# Reshaping a minibinder for a SixA phosphatase

The starting design is a 64-residue, four-helix minibinder set against a SixA phosphatase family protein from Echinicola.

Target: MAKYLTLLRHGEAEPAHGFKGDFSRNLSDNGKYRLNRLGAILKERAMFFDISYVSSAQRTQETADIIDNYLSITNKEIKKDLYLADVDIIFDTLRTVSDEINQVILIGHNPGISGALAMLTNDFQINMTPGMMAILELHADSWEVGINRGMGTLKEVIQ

Starting binder: MEKLIERVESMTAEQLYSMFLYYVVDRQAESGGDEKAFIEALDLLDKYKGNKEKLIELFKEYFY

Computed backbone of the complex, before any changes:
Amino acid sequence: MAKYLTLLRHGEAEPAHGFKGDFSRNLSDNGKYRLNRLGAILKERAMFFDISYVSSAQRTQETADIIDNYLSITNKEIKKDLYLADVDIIFDTLRTVSDEINQVILIGHNPGISGALAMLTNDFQINMTPGMMAILELHADSWEVGINRGMGTLKEVIQ
Amino acid sequence: MEKLIERVESMTAEQLYSMFLYYVVDRQAESGGDEKAFIEALDLLDKYKGNKEKLIELFKEYFY
Repeated sequence: MAKYLTLLRHGEAEPAHGFKGDFSRNLSDNGKYRLNRLGAILKERAMFFDISYVSSAQRTQETADIIDNYLSITNKEIKKDLYLADVDIIFDTLRTVSDEINQVILIGHNPGISGALAMLTNDFQINMTPGMMAILELHADSWEVGINRGMGTLKEVIQ
Repeated sequence: MEKLIERVESMTAEQLYSMFLYYVVDRQAESGGDEKAFIEALDLLDKYKGNKEKLIELFKEYFY
């Protein structure tokens, strides 16, 4: 069975309130609105995920909560190490996924999430924007092999 | 968690400045809005350019 990785950059966040507090920034009203539109599309397509990996930032958790209203996710893992993770951390997380798992969503941040997309597809022209979803097919029967440069094909972008 | 801070502490001052600047600019581009906070962040980055210890302190405050 093919392995599918869905990458989702969190929705648009509120403007900064002064200098500090990036970790705790909430989604903006527009961010929530657009994510609910995305969720409706996912529901109409009967999309599901076996597991989600979610950065522990407020905005990524809020993104996950909204998406959860529209589709089935069997397991959810909130990961502190995914906050502003680079490509190496993202890949390390995904390579440890059990091979019985076929449908993964990861909700994270730029530039790491765009870098992961670029490395997997060997296509460096796409930059993920807030609330952008990229669906990749991995050309391997295992996550350890599939999470490598050039092993993915970008099947769809939903925004 | 601690992997982001470990990575930051392993960077040169130049690397940290560049990464930090990316996030300051990216935040402003995403949300617009608070121009005063944006200018303050840019001013602090410029003031402490080349000073790794100060940039790490600012990084922790800005992100956490």

The binder's second helix lies across target R9, R25 and P111. Its third and fourth helices meet the target loop around F19, while both ends of its chain approach target Y83. All structures and outcomes here come from computation, not from measurement.

Each mutant is built from, and compared with, the best design so far. Replacements are always in the binder, and the residues they touch belong to the target.

## Mutant 1

Problem: A37 rests on target G18, while F63 touches D22, Y83 and L84 and bonds to the backbone of F23. What follows from A to D at position 37 and F to L at position 63?

Solution: The mutant comes out far ahead in the prediction, and both replacements are kept. Binder D37 only grazes G18, while L63 stays against Y83 and adds a backbone hydrogen bond with D22. The smaller leucine may let the two backbones pair more closely, though neither change is tested alone.

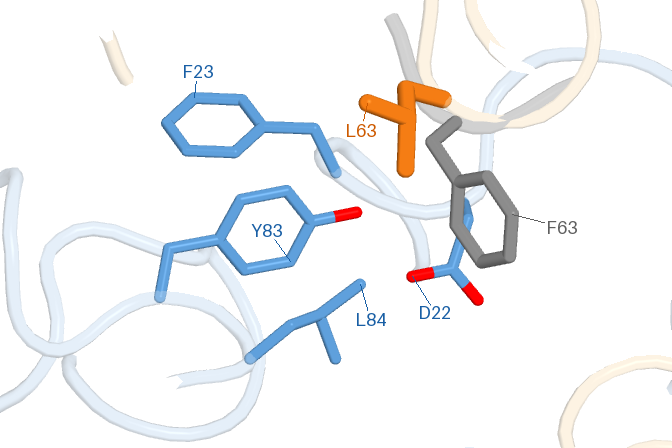
F to L at position 63 near target D22, F23, Y83 and L84, with the old side chain gray, the new one orange and target residues blue. Throughout, dashed lines are the polar contacts of just the one model drawn; only those that persist from model to model count as bonds in the text.

## Mutant 2

Problem: M19 has no lasting contact, Y23 touches target L84 and P111, and R27 pairs with D22 but lies near positive R25. How do M to F at position 19, Y to L at position 23 and R to H at position 27 fare?

Solution: They are favored by the calculation and carried forward. Binder F19 now covers P111, L23 keeps L84, and H27 hydrogen-bonds to the A16 backbone while lying against target F19 and R25. Relief of charge repulsion and a new nonpolar contact plausibly both contribute.

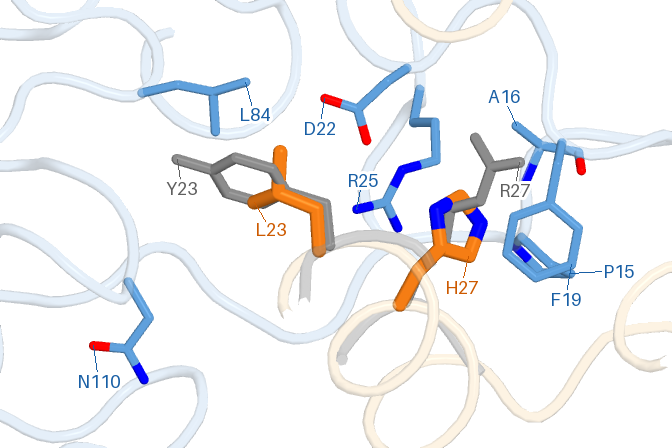
The replacements at positions 23 and 27 near target A16, F19, D22, R25 and L84.

## Mutant 3

Problem: D37 now bonds to the target G18 backbone, L63 touches Y83, and E61 and Y64 skim the loop around G21. What about D to N at position 37, E to G at position 61, L to E at position 63 and Y to I at position 64?

Solution: This set is predicted to be very harmful, and no reliable binding arrangement emerges. Glutamate may be unwelcome beside Y83 and acidic D22, and glycine may loosen the binder's helix.

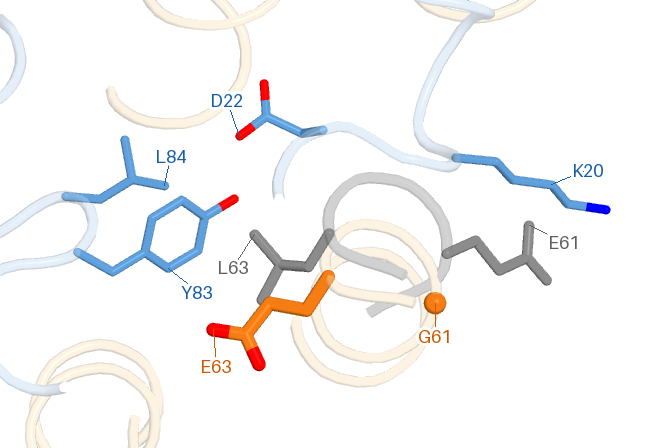
The replacements at positions 61 and 63 near target K20, D22, Y83 and L84.

## Mutant 4

Problem: K3 pairs with target D81, L4 touches Y83 and L84, Q28 grazes target F19, and L63 meets D22, F23 and Y83. What comes of K to R at position 3, L to F at position 4, Q to Y at position 28 and L to F at position 63?

Solution: The mutant falls far behind in the prediction. Binder R3 keeps the salt bridge, but F4 loses Y83, Y28 finds no stable partner, and F63 loses the backbone bond to D22. Extra rings may crowd the Y83 and L84 patch.

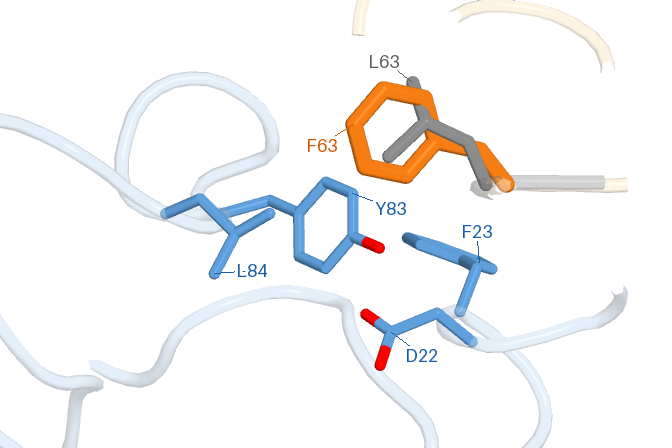
L to F at position 63 near target D22, F23, Y83 and L84.

## Mutant 5

Problem: L4, L23 and L63 cover the target's Y83 and L84 patch, and A41 touches target F19. How does the binder take L to I at position 4, L to D at position 23, A to E at position 41 and L to S at position 63?

Solution: The calculation strongly disfavors the mutant and cannot place it with confidence. Putting charged or polar groups against nonpolar surfaces is the likely cost.

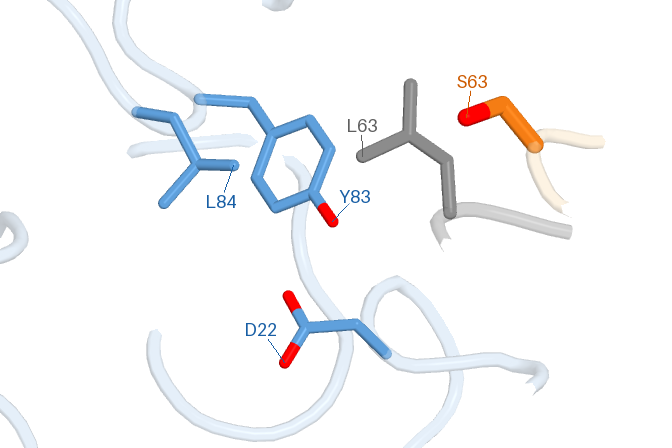
L to S at position 63, overlaid on the earlier pose near target D22, Y83 and L84.

## Mutant 6

Problem: K3 pairs with target D81, binder F19 and Y22 cover P111, and H27 bonds to A16. What is the effect of K to V at position 3, F to D at position 19, Y to E at position 22 and H to N at position 27?

Solution: Together they are predicted to diminish binding sharply. Binder V3 and E22 still touch D81 and P111 respectively, but D19 disengages, N27 hardly reaches the target, and D26 loses its salt bridge to target R9. Acids probably make poor substitutes for rings against proline.

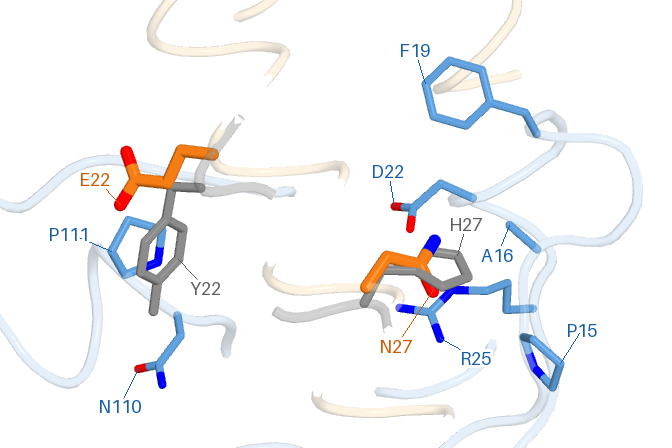
The replacements at positions 22 and 27 near target A16, R25, N110 and P111.

## Mutant 7

Problem: R7 bonds to target L84 and D86, V24 touches target F19, and D37 bonds to G18. What happens with R to H at position 7, V to F at position 24 and D to S at position 37?

Solution: The mutant comes out behind in the prediction. Binder H7 merely leans on D86, F24 keeps its predecessor's contact, and S37 only brushes target F19. The lost polar bonds are a plausible cause.

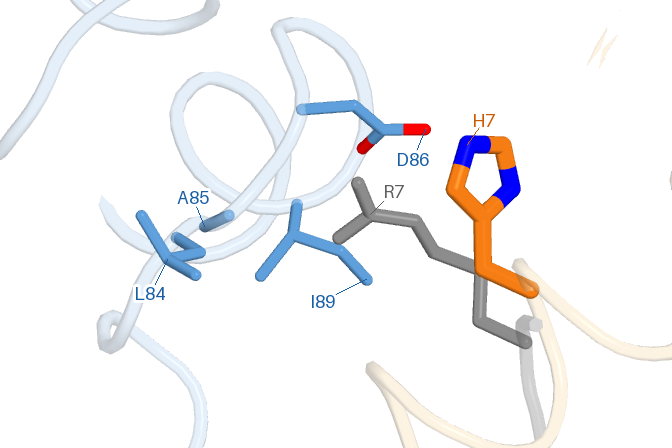
R to H at position 7 near target L84, A85, D86 and I89.

## Mutant 8

Problem: Y22 touches target N110 and P111, D37 bonds to G18, and Y64 skims G21. What do Y to F at position 22, D to A at position 37 and Y to I at position 64 do?

Solution: They are predicted to be harmful. Binder F22 and I64 keep the old contacts, whereas A37 touches target F19 but loses G18. This suggests that aspartate's hydrogen bond matters, although the replacement is not isolated.

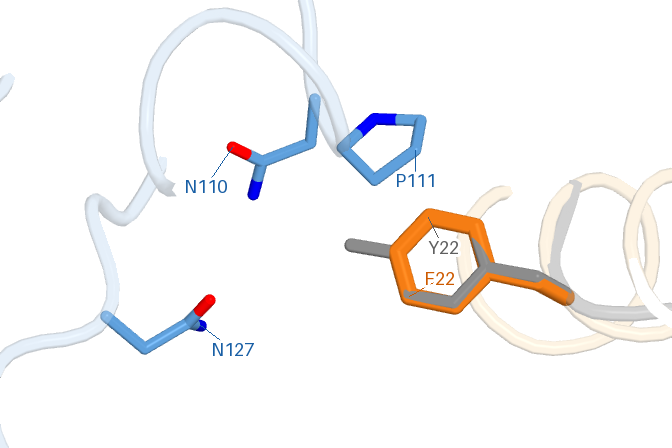
Y to F at position 22 near target N110, P111 and N127.

## Mutant 9

Problem: R7 pairs with target D86, V24 touches target F19, D26 pairs with R9, and S31 bonds to A13 and R25. What results from R to L at position 7, V to Y at position 24, D to E at position 26 and S to L at position 31?

Solution: The mutant lands far behind in the prediction, with no dependable placement. Leucine cannot supply the side-chain hydrogen bonds of arginine or serine, which may explain part of the drop.

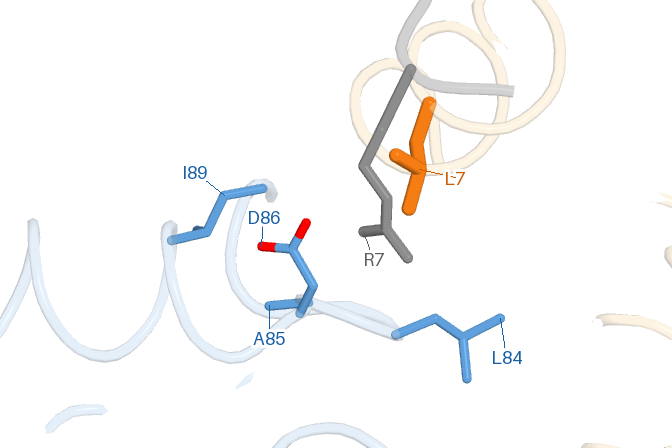
R to L at position 7, overlaid on the earlier pose near target L84, D86 and I89.

## Mutant 10

Problem: Y22 touches target N110 and P111, E61 skims K20, and L63 rests on Y83. Where do Y to F at position 22, E to Y at position 61 and L to S at position 63 lead?

Solution: The calculation heavily disfavors them and leaves the binder's position uncertain. As in mutants 3 and 5, position 63 turns polar, suggesting that target Y83 needs a nonpolar neighbor.

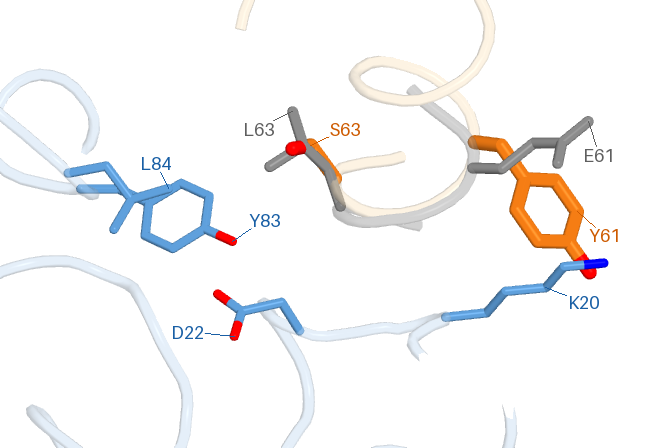
The replacements at positions 61 and 63, overlaid on the earlier pose near target K20, D22 and Y83.

## Mutant 11

Problem: R7 bonds to target L84 and D86, L23 touches L84, and D37 bonds to G18. How do R to V at position 7, L to Q at position 23 and D to E at position 37 compare?

Solution: A large loss of binding is predicted, and no trustworthy complex results. Valine lacks arginine's reach and bonding groups, glutamine may suit L84 poorly, and glutamate may overshoot G18.

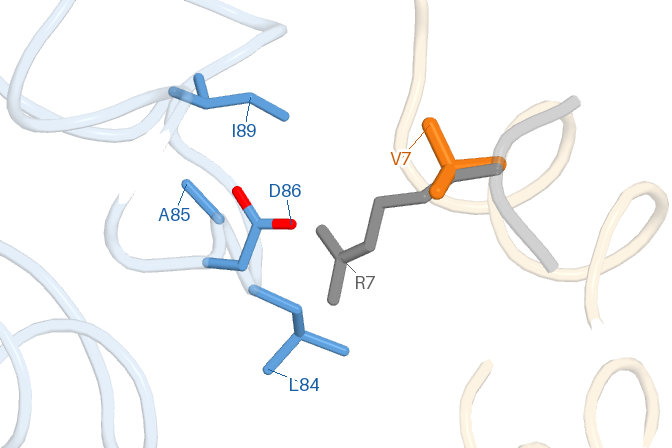
R to V at position 7, overlaid on the earlier pose near target L84, D86 and I89.

## Mutant 12

Problem: D37, F38 and Y62 all touch target F19, and Y62 also bonds to G21 and D22. What about D to M at position 37, F to R at position 38 and Y to N at position 62?

Solution: This combination is predicted to be very harmful. Binder M37 shifts to target H17, R38 makes no lasting contact, and N62 keeps target F19 and G21 but loses D22. The pocket around the target's phenylalanine probably loosens.

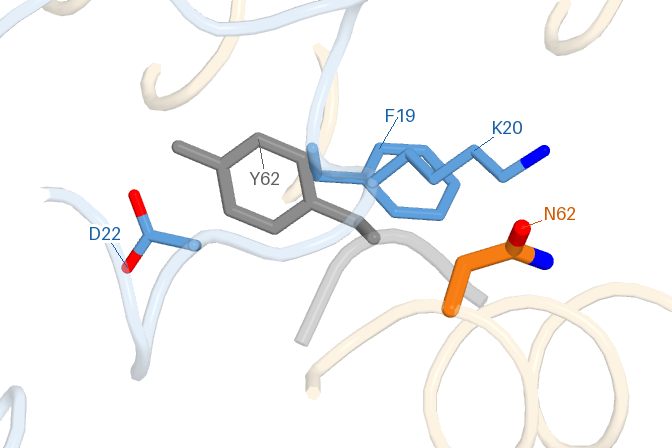
Y to N at position 62 near target F19, K20 and D22.

## Mutant 13

Problem: K3 forms a salt bridge with target D81, while Q15 has no regular partner. What follows from K to P at position 3 and Q to E at position 15?

Solution: The pair is predicted to be harmless, with about the same result, and is not kept. Binder P3 still touches D81, E15 stays clear, and R7 adds contacts with target A85 and I89. The salt bridge appears dispensable.

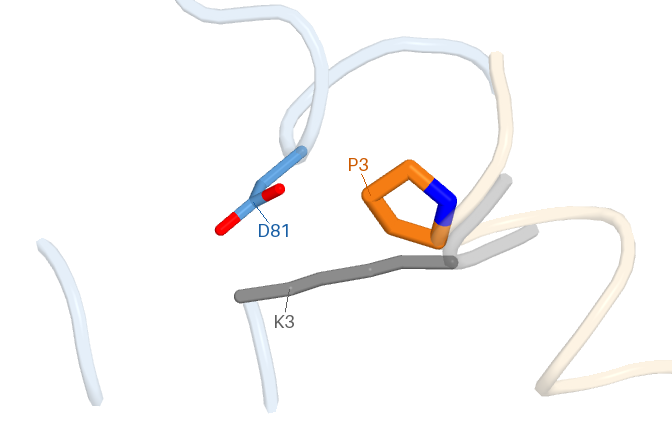
K to P at position 3 beside target D81.

## Mutant 14

Problem: Binder F19 covers target P111, and binder F38 touches target F19. How do F to W at position 19 and F to L at position 38 perform?

Solution: The calculation disfavors them. Yet W19 keeps P111 and adds L84, and L38 still meets target F19, so the contacts do not explain the decline.

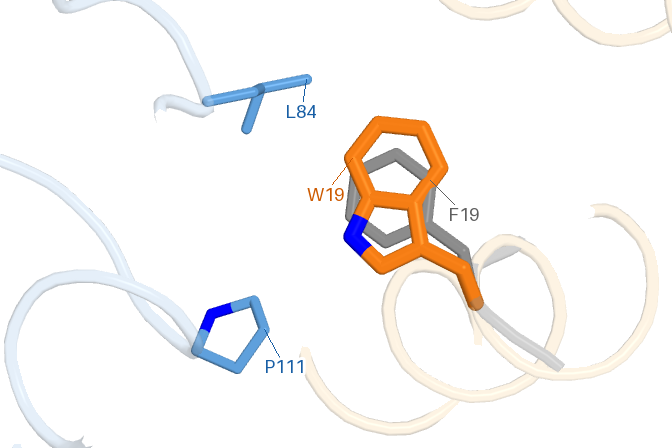
F to W at position 19 near target L84 and P111.

## Mutant 15

Problem: R7 pairs with target D86, E30 pairs with R9 and R25, S31 bonds to A13 and R25, and E61 skims K20. What comes of R to Q at position 7, E to K at position 30, S to T at position 31 and E to M at position 61?

Solution: The mutant trails far behind in the prediction, without a credible placement. Lysine would face the target arginines that glutamate attracts, making repulsion a likely contributor.

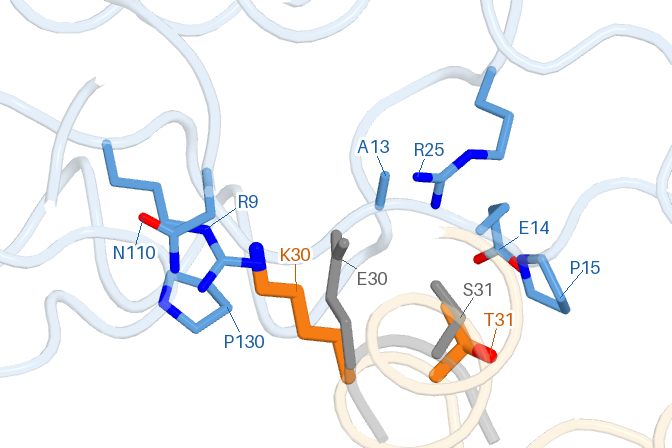
The replacements at positions 30 and 31, overlaid on the earlier pose near target R9, A13 and R25.

## Mutant 16

Problem: R7 pairs with target D86, V24 and Y62 touch target F19, and S31 bonds to A13 and R25. What happens with R to K at position 7, V to N at position 24, S to F at position 31 and Y to T at position 62?

Solution: Binding is predicted to diminish greatly, and the modelled complex is unreliable. Phenylalanine may overfill serine's site, while asparagine and threonine would offer target F19 less nonpolar cover.

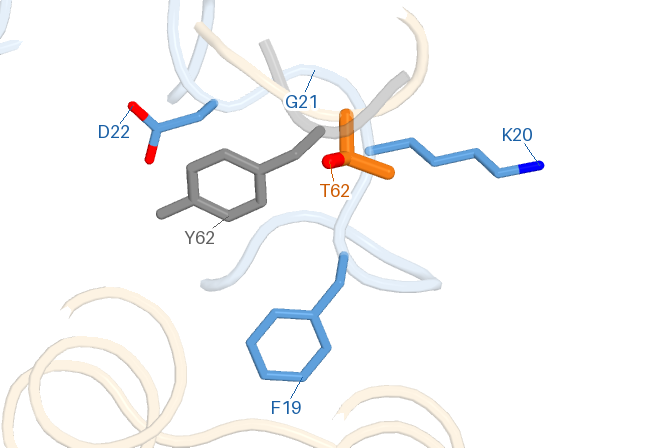
Y to T at position 62, overlaid on the earlier pose near target F19, G21 and D22.

## Mutant 17

Problem: R7 bonds to target L84 and D86, V24 touches target F19, and S31 bonds to A13 and R25. What do R to N at position 7, V to L at position 24 and S to Q at position 31 do?

Solution: They come out behind in the prediction. Binder N7 hydrogen-bonds to D86 and L24 keeps target F19, but Q31 lies on E12 and P15 without serine's bonds. Binder E30 also loses its salt bridge to R9, so the longer glutamine may disturb this polar network.

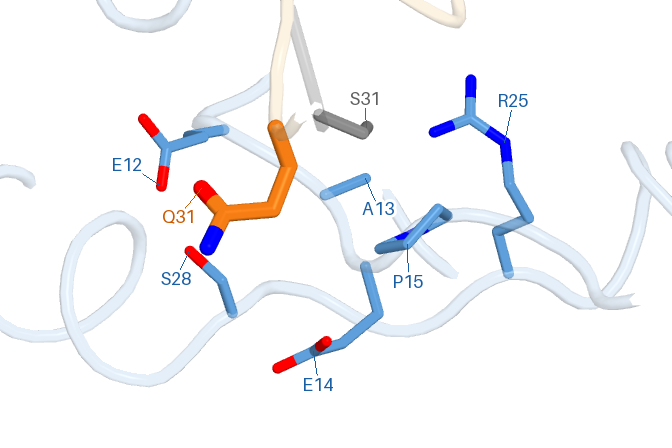
S to Q at position 31 near target E12, A13, P15 and R25.

## Mutant 18

Problem: K3 pairs with target D81, L4 touches Y83 and L84, L45 has no lasting contact, and Y64 skims G21. What results from K to P at position 3, L to A at position 4, L to I at position 45 and Y to N at position 64?

Solution: The set is predicted to be helpful and is kept. Binder P3 touches K80 and D81, A4 retains Y83, I45 stays clear, and N64 brushes K20 and G21. Binder R7 leaves L84 and D86 to bond with the backbone of D81 and Y83 and lie against I89. Since proline brings no gain in mutant 13, the room freed by alanine may be what lets the arginine settle.

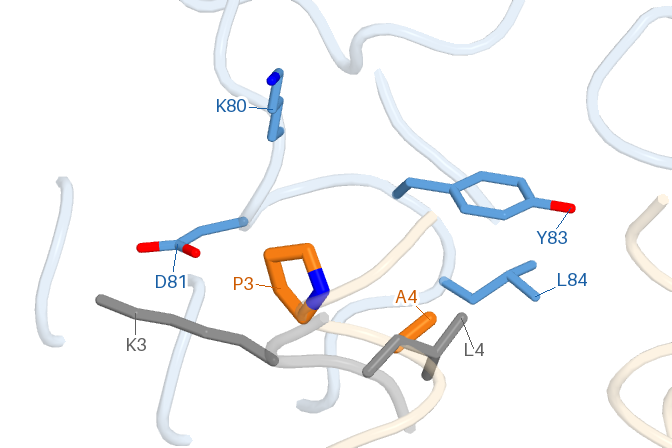
The replacements at positions 3 and 4 near target K80, D81, Y83 and L84.

## What this target wants

The best design overall is mutant 18, which also carries the replacements of mutants 1 and 2. It comes out far ahead of the start in the prediction, with a confidently modelled interface.

Final binder: MEPAIERVESMTAEQLYSFFLYLVVDHQAESGGDEKDFIEALDLIDKYKGNKEKLIELFKEYLN

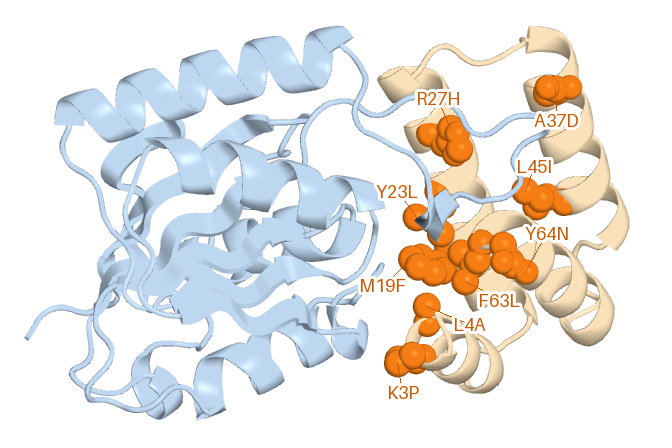
The final complex, with the target pale blue, the binder pale orange and side chains that differ from the start as orange spheres.

Because replacements come in groups, these preferences are inferences. In the binder's second helix, the predictions favor acidic D26 and E30 facing the target's arginines, small polar S31 beside A13, and histidine rather than arginine at position 27, next to target R25. They favor aromatic rings at positions 19 and 22 over target P111, and leucines at positions 23 and 63 against target L84 and Y83.

Around target F19, the predictions favor a largely nonpolar pocket of binder V24, F38, A41 and Y62, with D37 bonding to the target's backbone. In the first helix they favor R7 with compact neighbors at positions 3 and 4, even without salt bridges to target D81 or D86.

The predictions argue against positive charge near target R9 and R25, polar side chains on the nonpolar patches, and extra bulk at binder positions 4, 31 and 63.